Researcher: A loop asparagine stands out at this site, touched by both CDR1 and CDR3 of a nanobody. The target is a PqqD family protein from Solimonas: MNASPQTPAFKASLAKGVTLTRIEGKSVLFSTRTGESYGLNDIGAEMLAKLFAADSLQAAKQIGAEYNAPEAEIHQDLAELVGELAGLKLVEVRK

The starting nanobody, numbered sequentially along its chain, is: QVQLQESGGGLVQAGGSLRLSCAASGRTYRINLIGWFRQAPGKEREFVATVRWRDGSTVYADFVKGRFTLSRDNAKNMVYLQMNSLKPEDTAVYYCGADTGFIITDDGYDYDYWGQGTQVTVSS

The predicted pose of the binder on its target:
Amino acid sequence: MNASPQTPAFKASLAKGVTLTRIEGKSVLFSTRTGESYGLNDIGAEMLAKLFAADSLQAAKQIGAEYNAPEAEIHQDLAELVGELAGLKLVEVRK
Amino acid sequence: QVQLQESGGGLVQAGGSLRLSCAASGRTYRINLIGWFRQAPGKEREFVATVRWRDGSTVYADFVKGRFTLSRDNAKNMVYLQMNSLKPEDTAVYYCGADTGFIITDDGYDYDYWGQGTQVTVSS
Repeated sequence: MNASPQTPAFKASLAKGVTLTRIEGKSVLFSTRTGESYGLNDIGAEMLAKLFAADSLQAAKQIGAEYNAPEAEIHQDLAELVGELAGLKLVEVRK
Repeated sequence: QVQLQESGGGLVQAGGSLRLSCAASGRTYRINLIGWFRQAPGKEREFVATVRWRDGSTVYADFVKGRFTLSRDNAKNMVYLQMNSLKPEDTAVYYCGADTGFIITDDGYDYDYWGQGTQVTVSS
């Protein structure tokens, strides 16, 4: 019923020098700057794709409809995902 | 948040069988892996088996030697561990754990949600 009022909508994009590719059915983020590769699990990859295509609120709505799950919780998980990836300098976040 | 509840433990004679269940609830869309672990008194918790939530693929510890089978019922958010040919050394508290991390780790054992455990006792 209640959305989290503490998590405003945000957008994200790949950081400079970072690629996202699918290798053997898995999504892989690669930084040309560091040479590091990071695999995303299936739901992480779907969440990121929907976030890149729209914004965090729209992504949460789409995932919530797909999995019959509360949008506010999904929005928090999107923020967690993006926070982890931003901490690794793989994505950039905009409000 | 994911909640996990084990069931199906009990007392069984050596050579017997038990089927353990792990019920998952909450943010189950986040689950990547469900694993079974066990801990005997005075020992460290050890890996038994894991299943990948999406495709059902499984990995077993070497000591299982084909005696245990792990399966998943998608409709019920249940994971089952069928344990056959049980031995006294299988006596332990069995826990299910869930990995919900978004970034795949090399270790594969970084589970962040756990059930309360179910006791399995195998008498000789």

Modeller: That is the target's Asn41. Every structure and outcome here is computed, and none rests on a binding measurement.

Researcher: All edits are in the binder. Would tyrosine 29 to asparagine, in CDR1, be worth keeping?

Modeller: No, predicted binding declines sharply. Tyr29 lies against the target's Ile43, Tyr67 and Ile74 and hydrogen-bonds to Asp77. The mutant cannot be placed reliably, perhaps because a small amide cannot cover that hydrophobic patch.

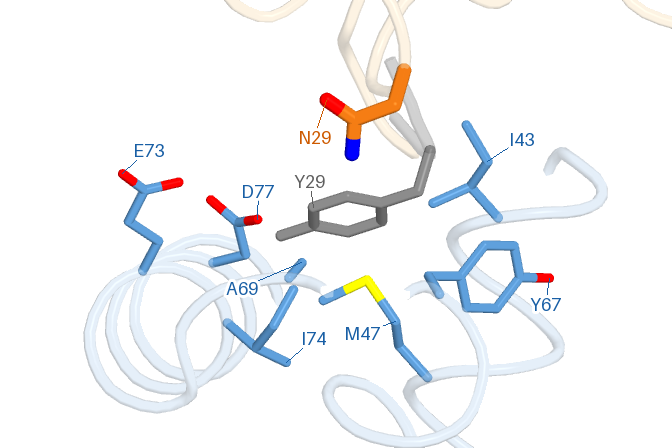
Tyrosine 29 to asparagine near Tyr67, Ile74 and Asp77, with the old side chain gray, the new orange and target residues blue. Here and below, any dashes link polar atoms that lie close in one sampled model; the text follows the consensus of the predictions, so the two can differ.

Researcher: Suppose we have arginine 27 to glutamate, also in CDR1. Is the binder poorer?

Modeller: Yes, it is predicted to be. Arg27 forms salt bridges with the target's Glu73 and Asp77. Glutamate puts a negative charge beside those acids, probably turning attraction into repulsion.

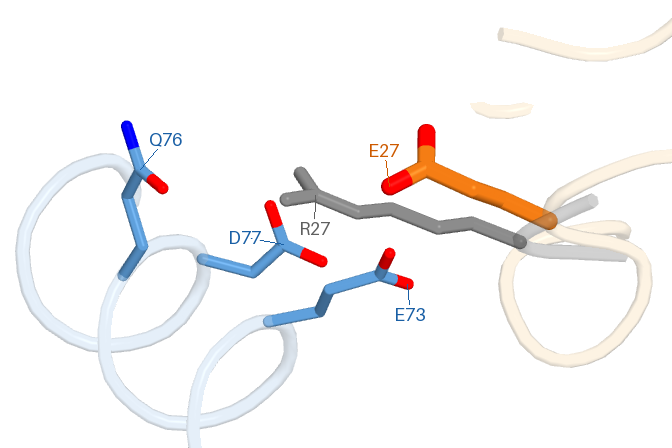
Arginine 27 to glutamate beside Glu73, Gln76 and Asp77.

Researcher: Is arginine 54 to proline, in CDR2, an improvement?

Modeller: No, the predictions are roughly equal. Arg54 rests against the target's Asp42, which proline only grazes, so that contact seems to contribute little.

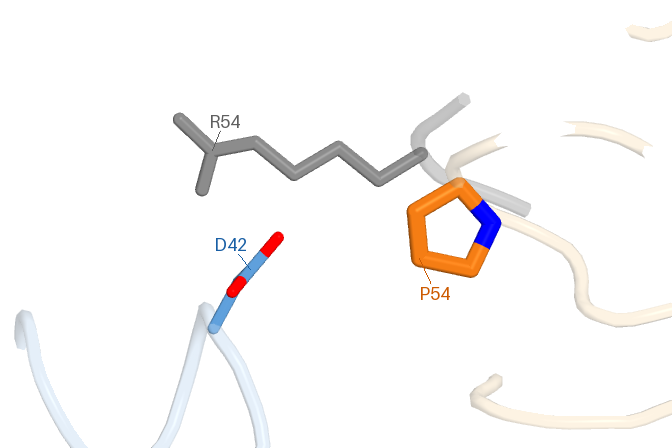
Arginine 54 to proline beside Asp42.

Researcher: Would tyrosine 29 to threonine with asparagine 32 to phenylalanine, both in CDR1, be worth adopting?

Modeller: No, modelled binding declines. Thr29 keeps the target's Tyr67 and Ile74 but loses Ile43 and the Asp77 hydrogen bond. Phe32 adds Asp42 to the existing Asn41 contact, while the binder's Arg27 leaves Glu73. The two edits' effects cannot be separated.

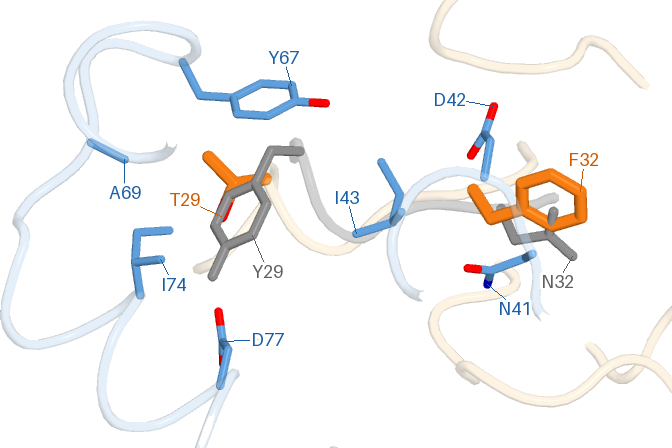
Tyrosine 29 to threonine and asparagine 32 to phenylalanine, with Asn41, Asp42, Tyr67 and Ile74.

Researcher: With tyrosine 29 to arginine, does the binder get worse?

Modeller: Yes, far worse in the prediction, and no dependable bound arrangement emerges. Despite the target's nearby acids, a flexible, charged chain seems a poor substitute for a ring against Tyr67 and Ile74.

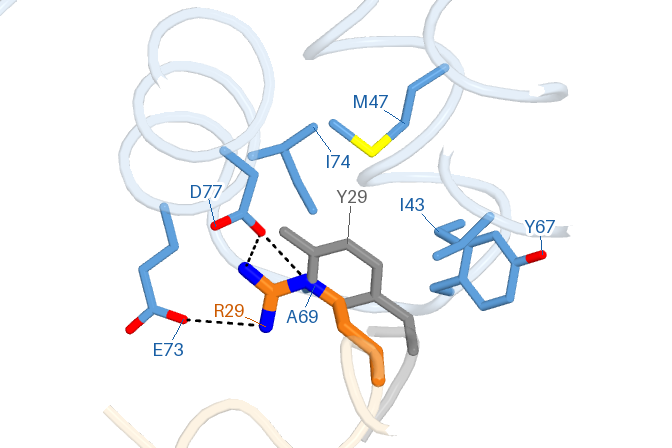
Arginine in place of tyrosine 29, near Tyr67, Glu73, Ile74 and Asp77.

Researcher: Is isoleucine 103 to tyrosine, in CDR3, predicted to be an improvement?

Modeller: Yes, and it becomes the current lead. Isoleucine touches the target's Tyr38 and Leu85. Tyrosine lies against Leu40, Leu81 and Leu85 and hydrogen-bonds to Glu84, while its backbone bonds to Asn41. A ring with a polar tip plausibly suits leucines bordered by an acid. The binder's Tyr29 also trades Ile43 for Met47 and Ile63.

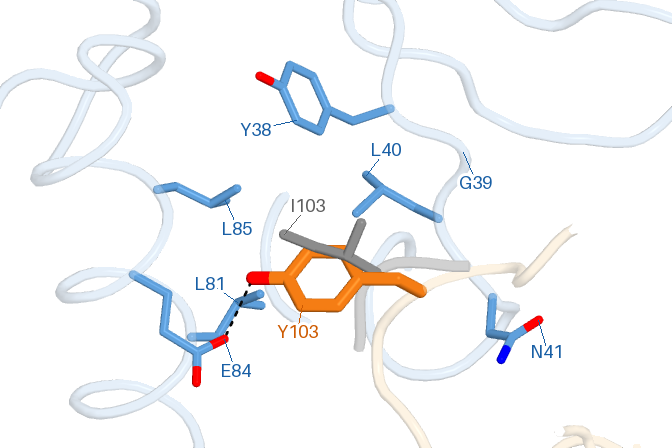
Isoleucine 103 to tyrosine among Leu40, Leu81, Glu84 and Leu85.

Researcher: Should we keep arginine 27 to lysine together with isoleucine 104 to phenylalanine, in CDR3?

Modeller: No, predicted binding falls. Lys27 keeps the salt bridge to the target's Asp77 but not to Glu73. Ile104 touches Lys26, Gly39, Leu40 and Asn41, whereas phenylalanine retains just Gly39, including their backbone hydrogen bond. The ring may fit badly, but neither edit is isolated.

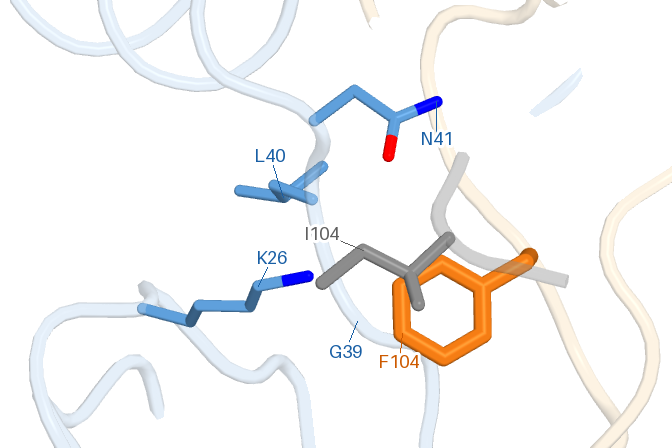
Isoleucine 104 to phenylalanine near Lys26, Gly39, Leu40 and Asn41.

Researcher: Suppose isoleucine 104 to alanine is present. Is this a poorer binder?

Modeller: No, it is predicted to be better, and is now the current lead. Alanine gives up the target's Leu40 and Asn41 but keeps Lys26 and the backbone bond to Gly39. Lost contacts don't explain a gain, though a small side chain may let the backbones pair more easily.

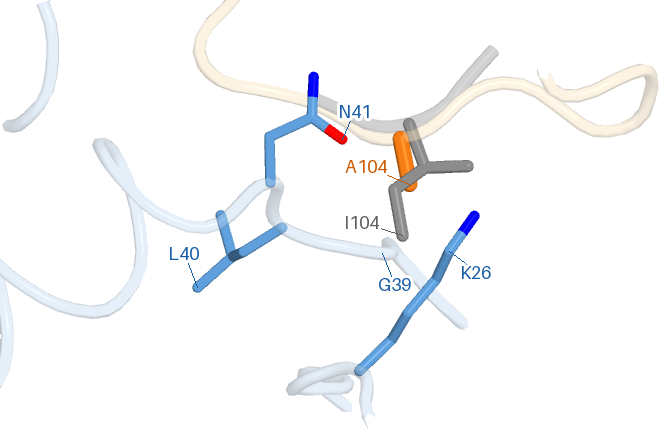
Isoleucine 104 to alanine beside Lys26 and Gly39.

Researcher: Does arginine 52 to lysine, in CDR2, with tyrosine 103 to tryptophan improve on the current lead?

Modeller: No, it is a large predicted step backward. Arg52 forms a salt bridge with the target's Asp42 and bonds to Gly25's backbone, while lysine merely brushes Asp42. Trp103 keeps Glu84 and reaches Tyr38 and Leu88, but loses Leu81 and the backbone bond to Asn41. Either edit could be responsible.

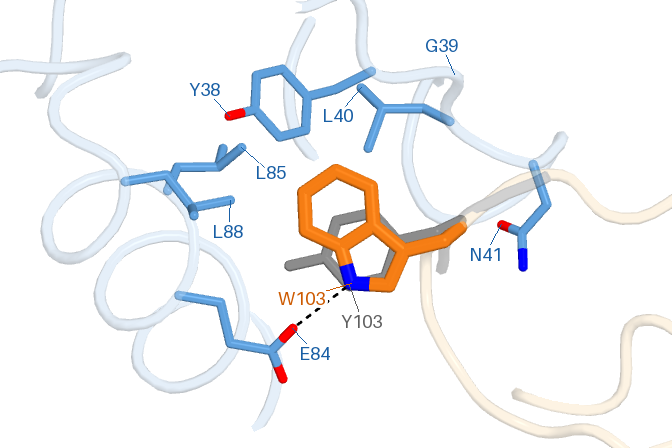
Tyrosine 103 to tryptophan among Tyr38, Leu40, Glu84 and Leu88.

Researcher: Would tyrosine 103 to leucine be worth keeping?

Modeller: No, computed binding declines. Leucine holds the target's Leu40, Leu85 and Asn41, but misses Leu81 and cannot hydrogen-bond to Glu84. As with isoleucine, hydrophobic contact alone appears to fall short.

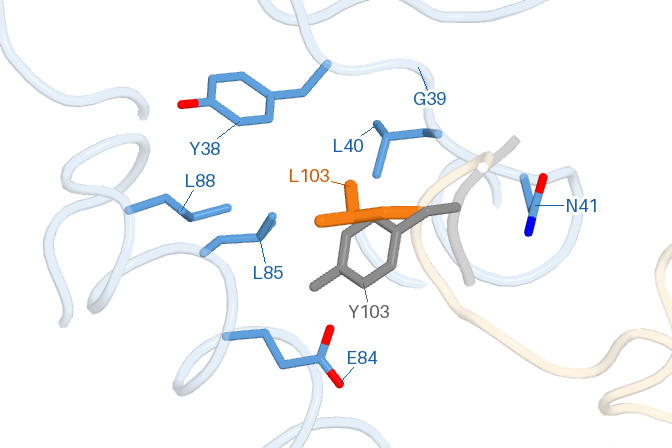
Tyrosine 103 to leucine near Leu40, Glu84 and Leu85.

Researcher: Suppose we make glycine 101 to leucine, in CDR3. Does binding suffer?

Modeller: Yes, badly, in the prediction. The backbone bond to the target's Asn41 survives, but the binder's Tyr29 loses Met47 and Ile63, and Asn32 loses Asp42's backbone. The added bulk may displace CDR1.

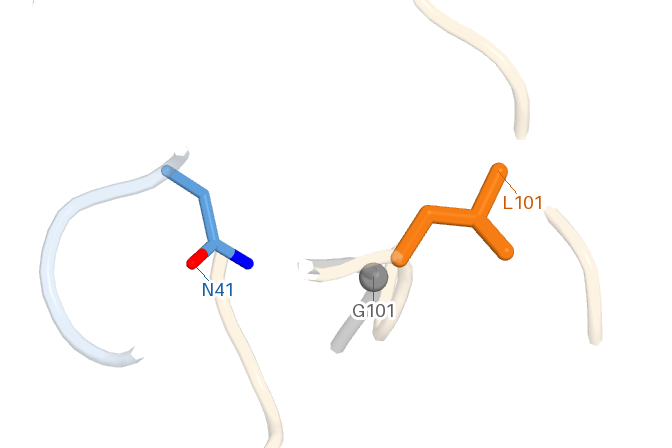
Glycine 101 to leucine beside Asn41.

Researcher: Is arginine 27 to lysine with aspartate 99 to asparagine, in CDR3, an improvement?

Modeller: Yes, by prediction, and the current lead takes both edits. Lys27 leaves the target's Glu73 but stays paired with Asp77. Asn99 hydrogen-bonds to Asn41 just as aspartate does. Shedding a negative charge near an acidic surface could help, but the contacts don't explain the gain, and neither edit can claim it alone.

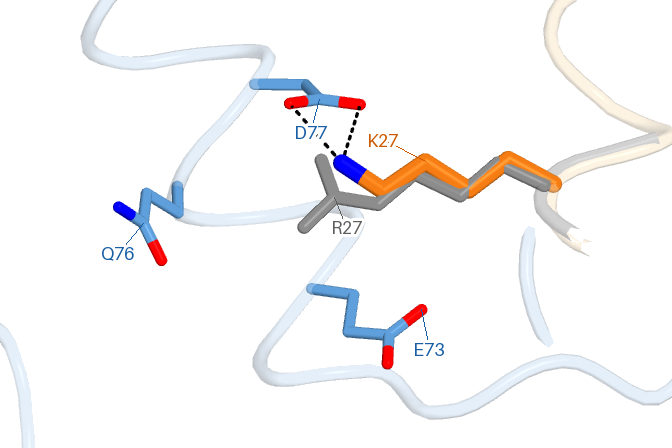
Arginine 27 to lysine near Glu73 and Asp77.

Researcher: Would asparagine 99 to serine be worth adopting?

Modeller: Not especially; predicted binding barely changes, so Asn99 stays. The shorter serine hardly reaches the target's Asn41, suggesting that this hydrogen bond is dispensable.

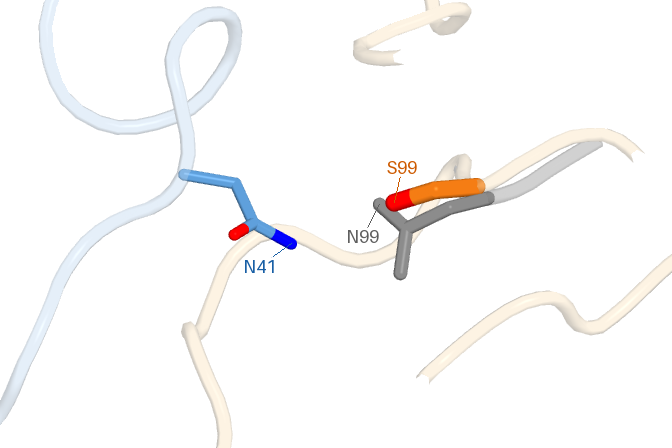
Asparagine 99 to serine beside Asn41.

Researcher: With arginine 54 to tryptophan, is the binder poorer?

Modeller: Yes, it is expected to be much poorer. In the current lead, Arg54 touches the target's Asp42 and Ile43 and forms a salt bridge with Glu46. Tryptophan touches these and Tyr67 too, but probably sets too much uncharged bulk against the acids.

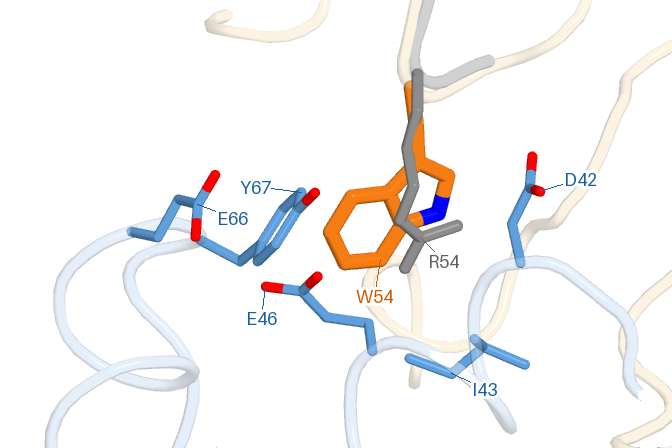
Arginine 54 to tryptophan among Asp42, Ile43, Glu46 and Tyr67.

Researcher: Does glycine 101 to tyrosine improve on the current lead?

Modeller: No, it is a big step backward in the prediction. As with leucine, the bond to the target's Asn41 persists while CDR1 loses Met47, Ile63 and Asp42's backbone. There seems to be no room for a large side chain.

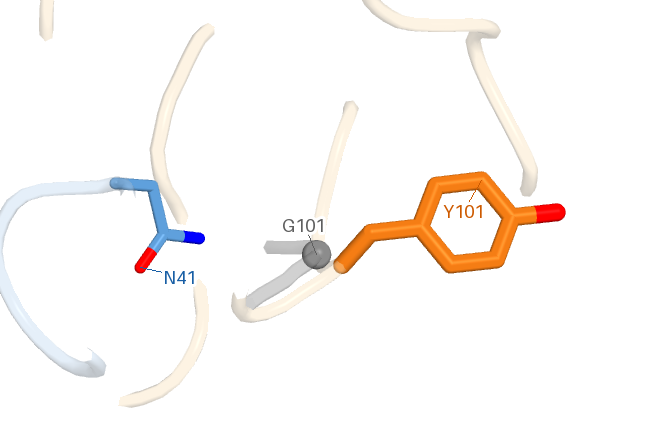
Glycine 101 to tyrosine beside Asn41.

Researcher: Would arginine 54 to histidine be worth keeping?

Modeller: No, modelled binding drops. Histidine hydrogen-bonds to the target's Glu46 and Tyr67 but gives up Asp42, Ile43 and the salt bridge. Proline's harmlessness may reflect the starting design, which lacks that Glu46 bridge.

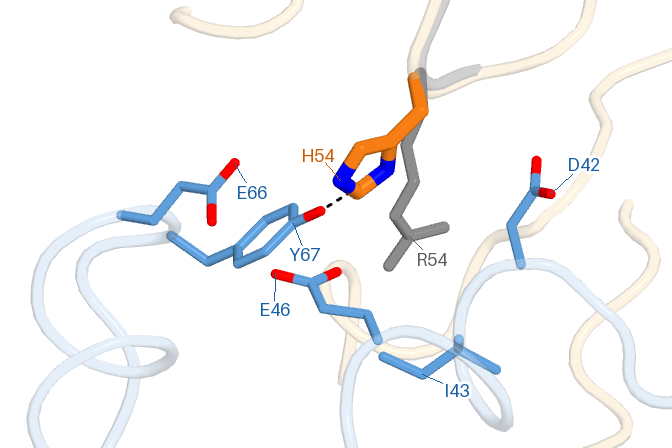
Arginine 54 to histidine near Glu46 and Tyr67.

Researcher: Suppose arginine 30 to tyrosine is present, in CDR1. Does the binder weaken?

Modeller: Yes, greatly, according to the prediction. Arg30 forms a salt bridge with the target's Asp77, whereas tyrosine finds no lasting partner. The binder's Asn32 also loses its bonds to the Asp42 and Ile43 backbone, so the charge pair may steady the loop.

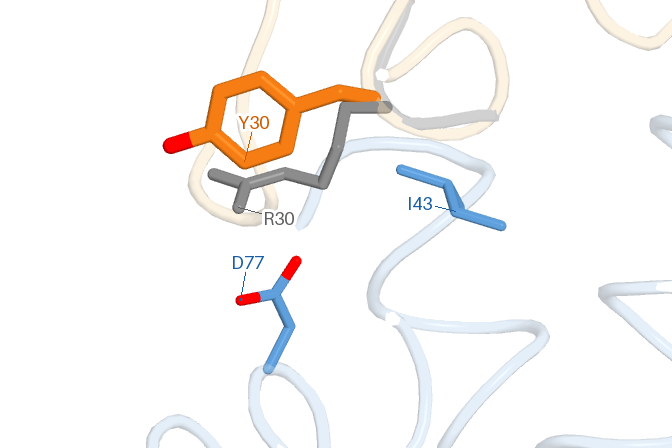
Arginine 30 to tyrosine near Ile43 and Asp77.

Researcher: Is phenylalanine 102 to leucine, in CDR3, an improvement?

Modeller: No, it is predicted to be far worse. Phe102 sits against the target's Met47, Asp77, Glu80 and Leu81. Leucine keeps the backbone pairing with Asn41 but touches only Ile43 and Leu81, probably underfilling the space between the helices.

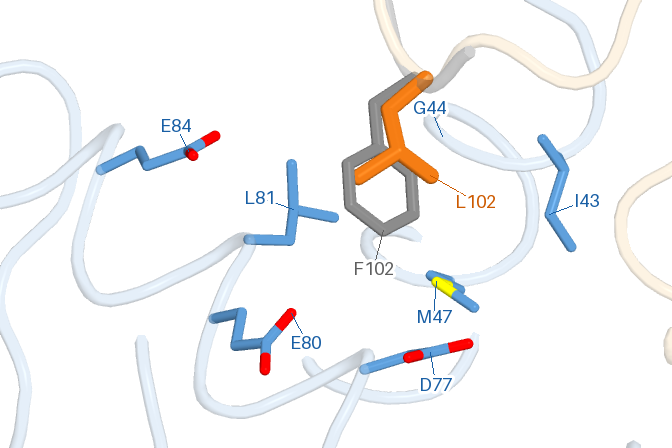
Phenylalanine 102 to leucine among Ile43, Met47, Glu80 and Leu81.

Researcher: Should we adopt tyrosine 29 to isoleucine with tyrosine 103 to tryptophan?

Modeller: No, predicted binding declines steeply. Ile29 touches the target's Ile43, Tyr67 and Ile74 but loses Met47, Ile63, Ala69 and the Asp77 hydrogen bond. Trp103 again lacks Leu81 and the Asn41 bond. Both plausibly hurt, though their shares are unknown.

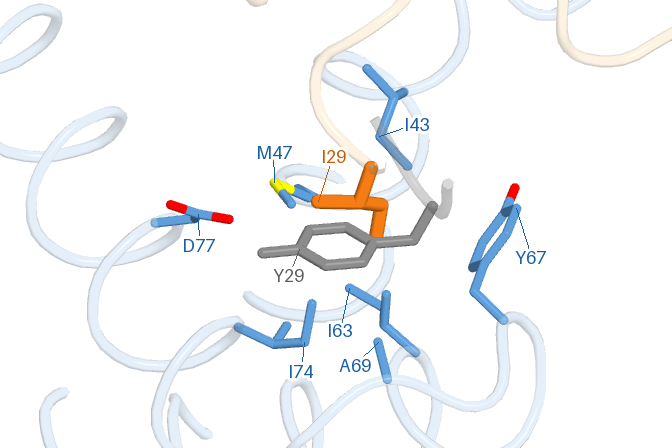
Tyrosine 29 to isoleucine among Met47, Ile63, Tyr67 and Asp77.

Researcher: Which design comes out best overall?

Modeller: The one combining isoleucine 103 to tyrosine, isoleucine 104 to alanine, arginine 27 to lysine and aspartate 99 to asparagine. Its interface is confidently modelled, and it is predicted to bind far better than the start: QVQLQESGGGLVQAGGSLRLSCAASGKTYRINLIGWFRQAPGKEREFVATVRWRDGSTVYADFVKGRFTLSRDNAKNMVYLQMNSLKPEDTAVYYCGANTGFYATDDGYDYDYWGQGTQVTVSS

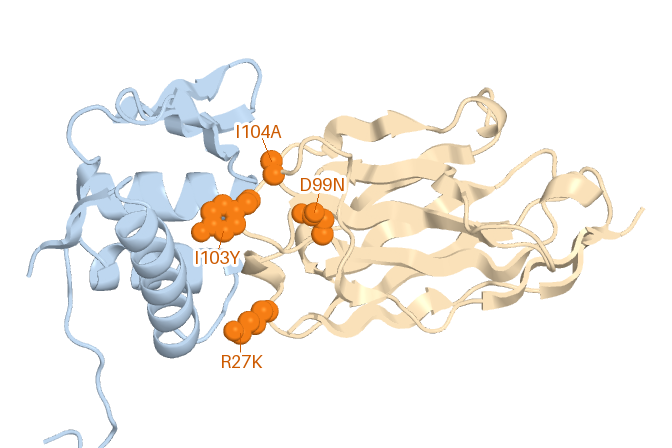
The final complex, with the target pale blue, the binder pale orange and side chains that differ from the start as orange spheres.

Researcher: What does this target want from a binder?

Modeller: The predictions favor a CDR3 whose backbone bonds to the target's Gly39 and Asn41, with glycine at binder position 101 and a small side chain at 104. Three binder rings appear to carry the interface: Phe102 against Met47 and Leu81, Tyr103 on the leucines beside Glu84, and Tyr29 on the patch around Tyr67 and Ile74.

Around these, they favor positive charges at binder positions 27 and 30 for the target's Asp77, and Arg54 for Glu46. Arg52, opposite Asp42, may matter too, though it is never changed alone. Position 99 accepts asparagine or serine. They disfavor an acid at 27, bulk at 101, rings at 30 or 54, and non-aromatic replacements at 29, 102 or 103.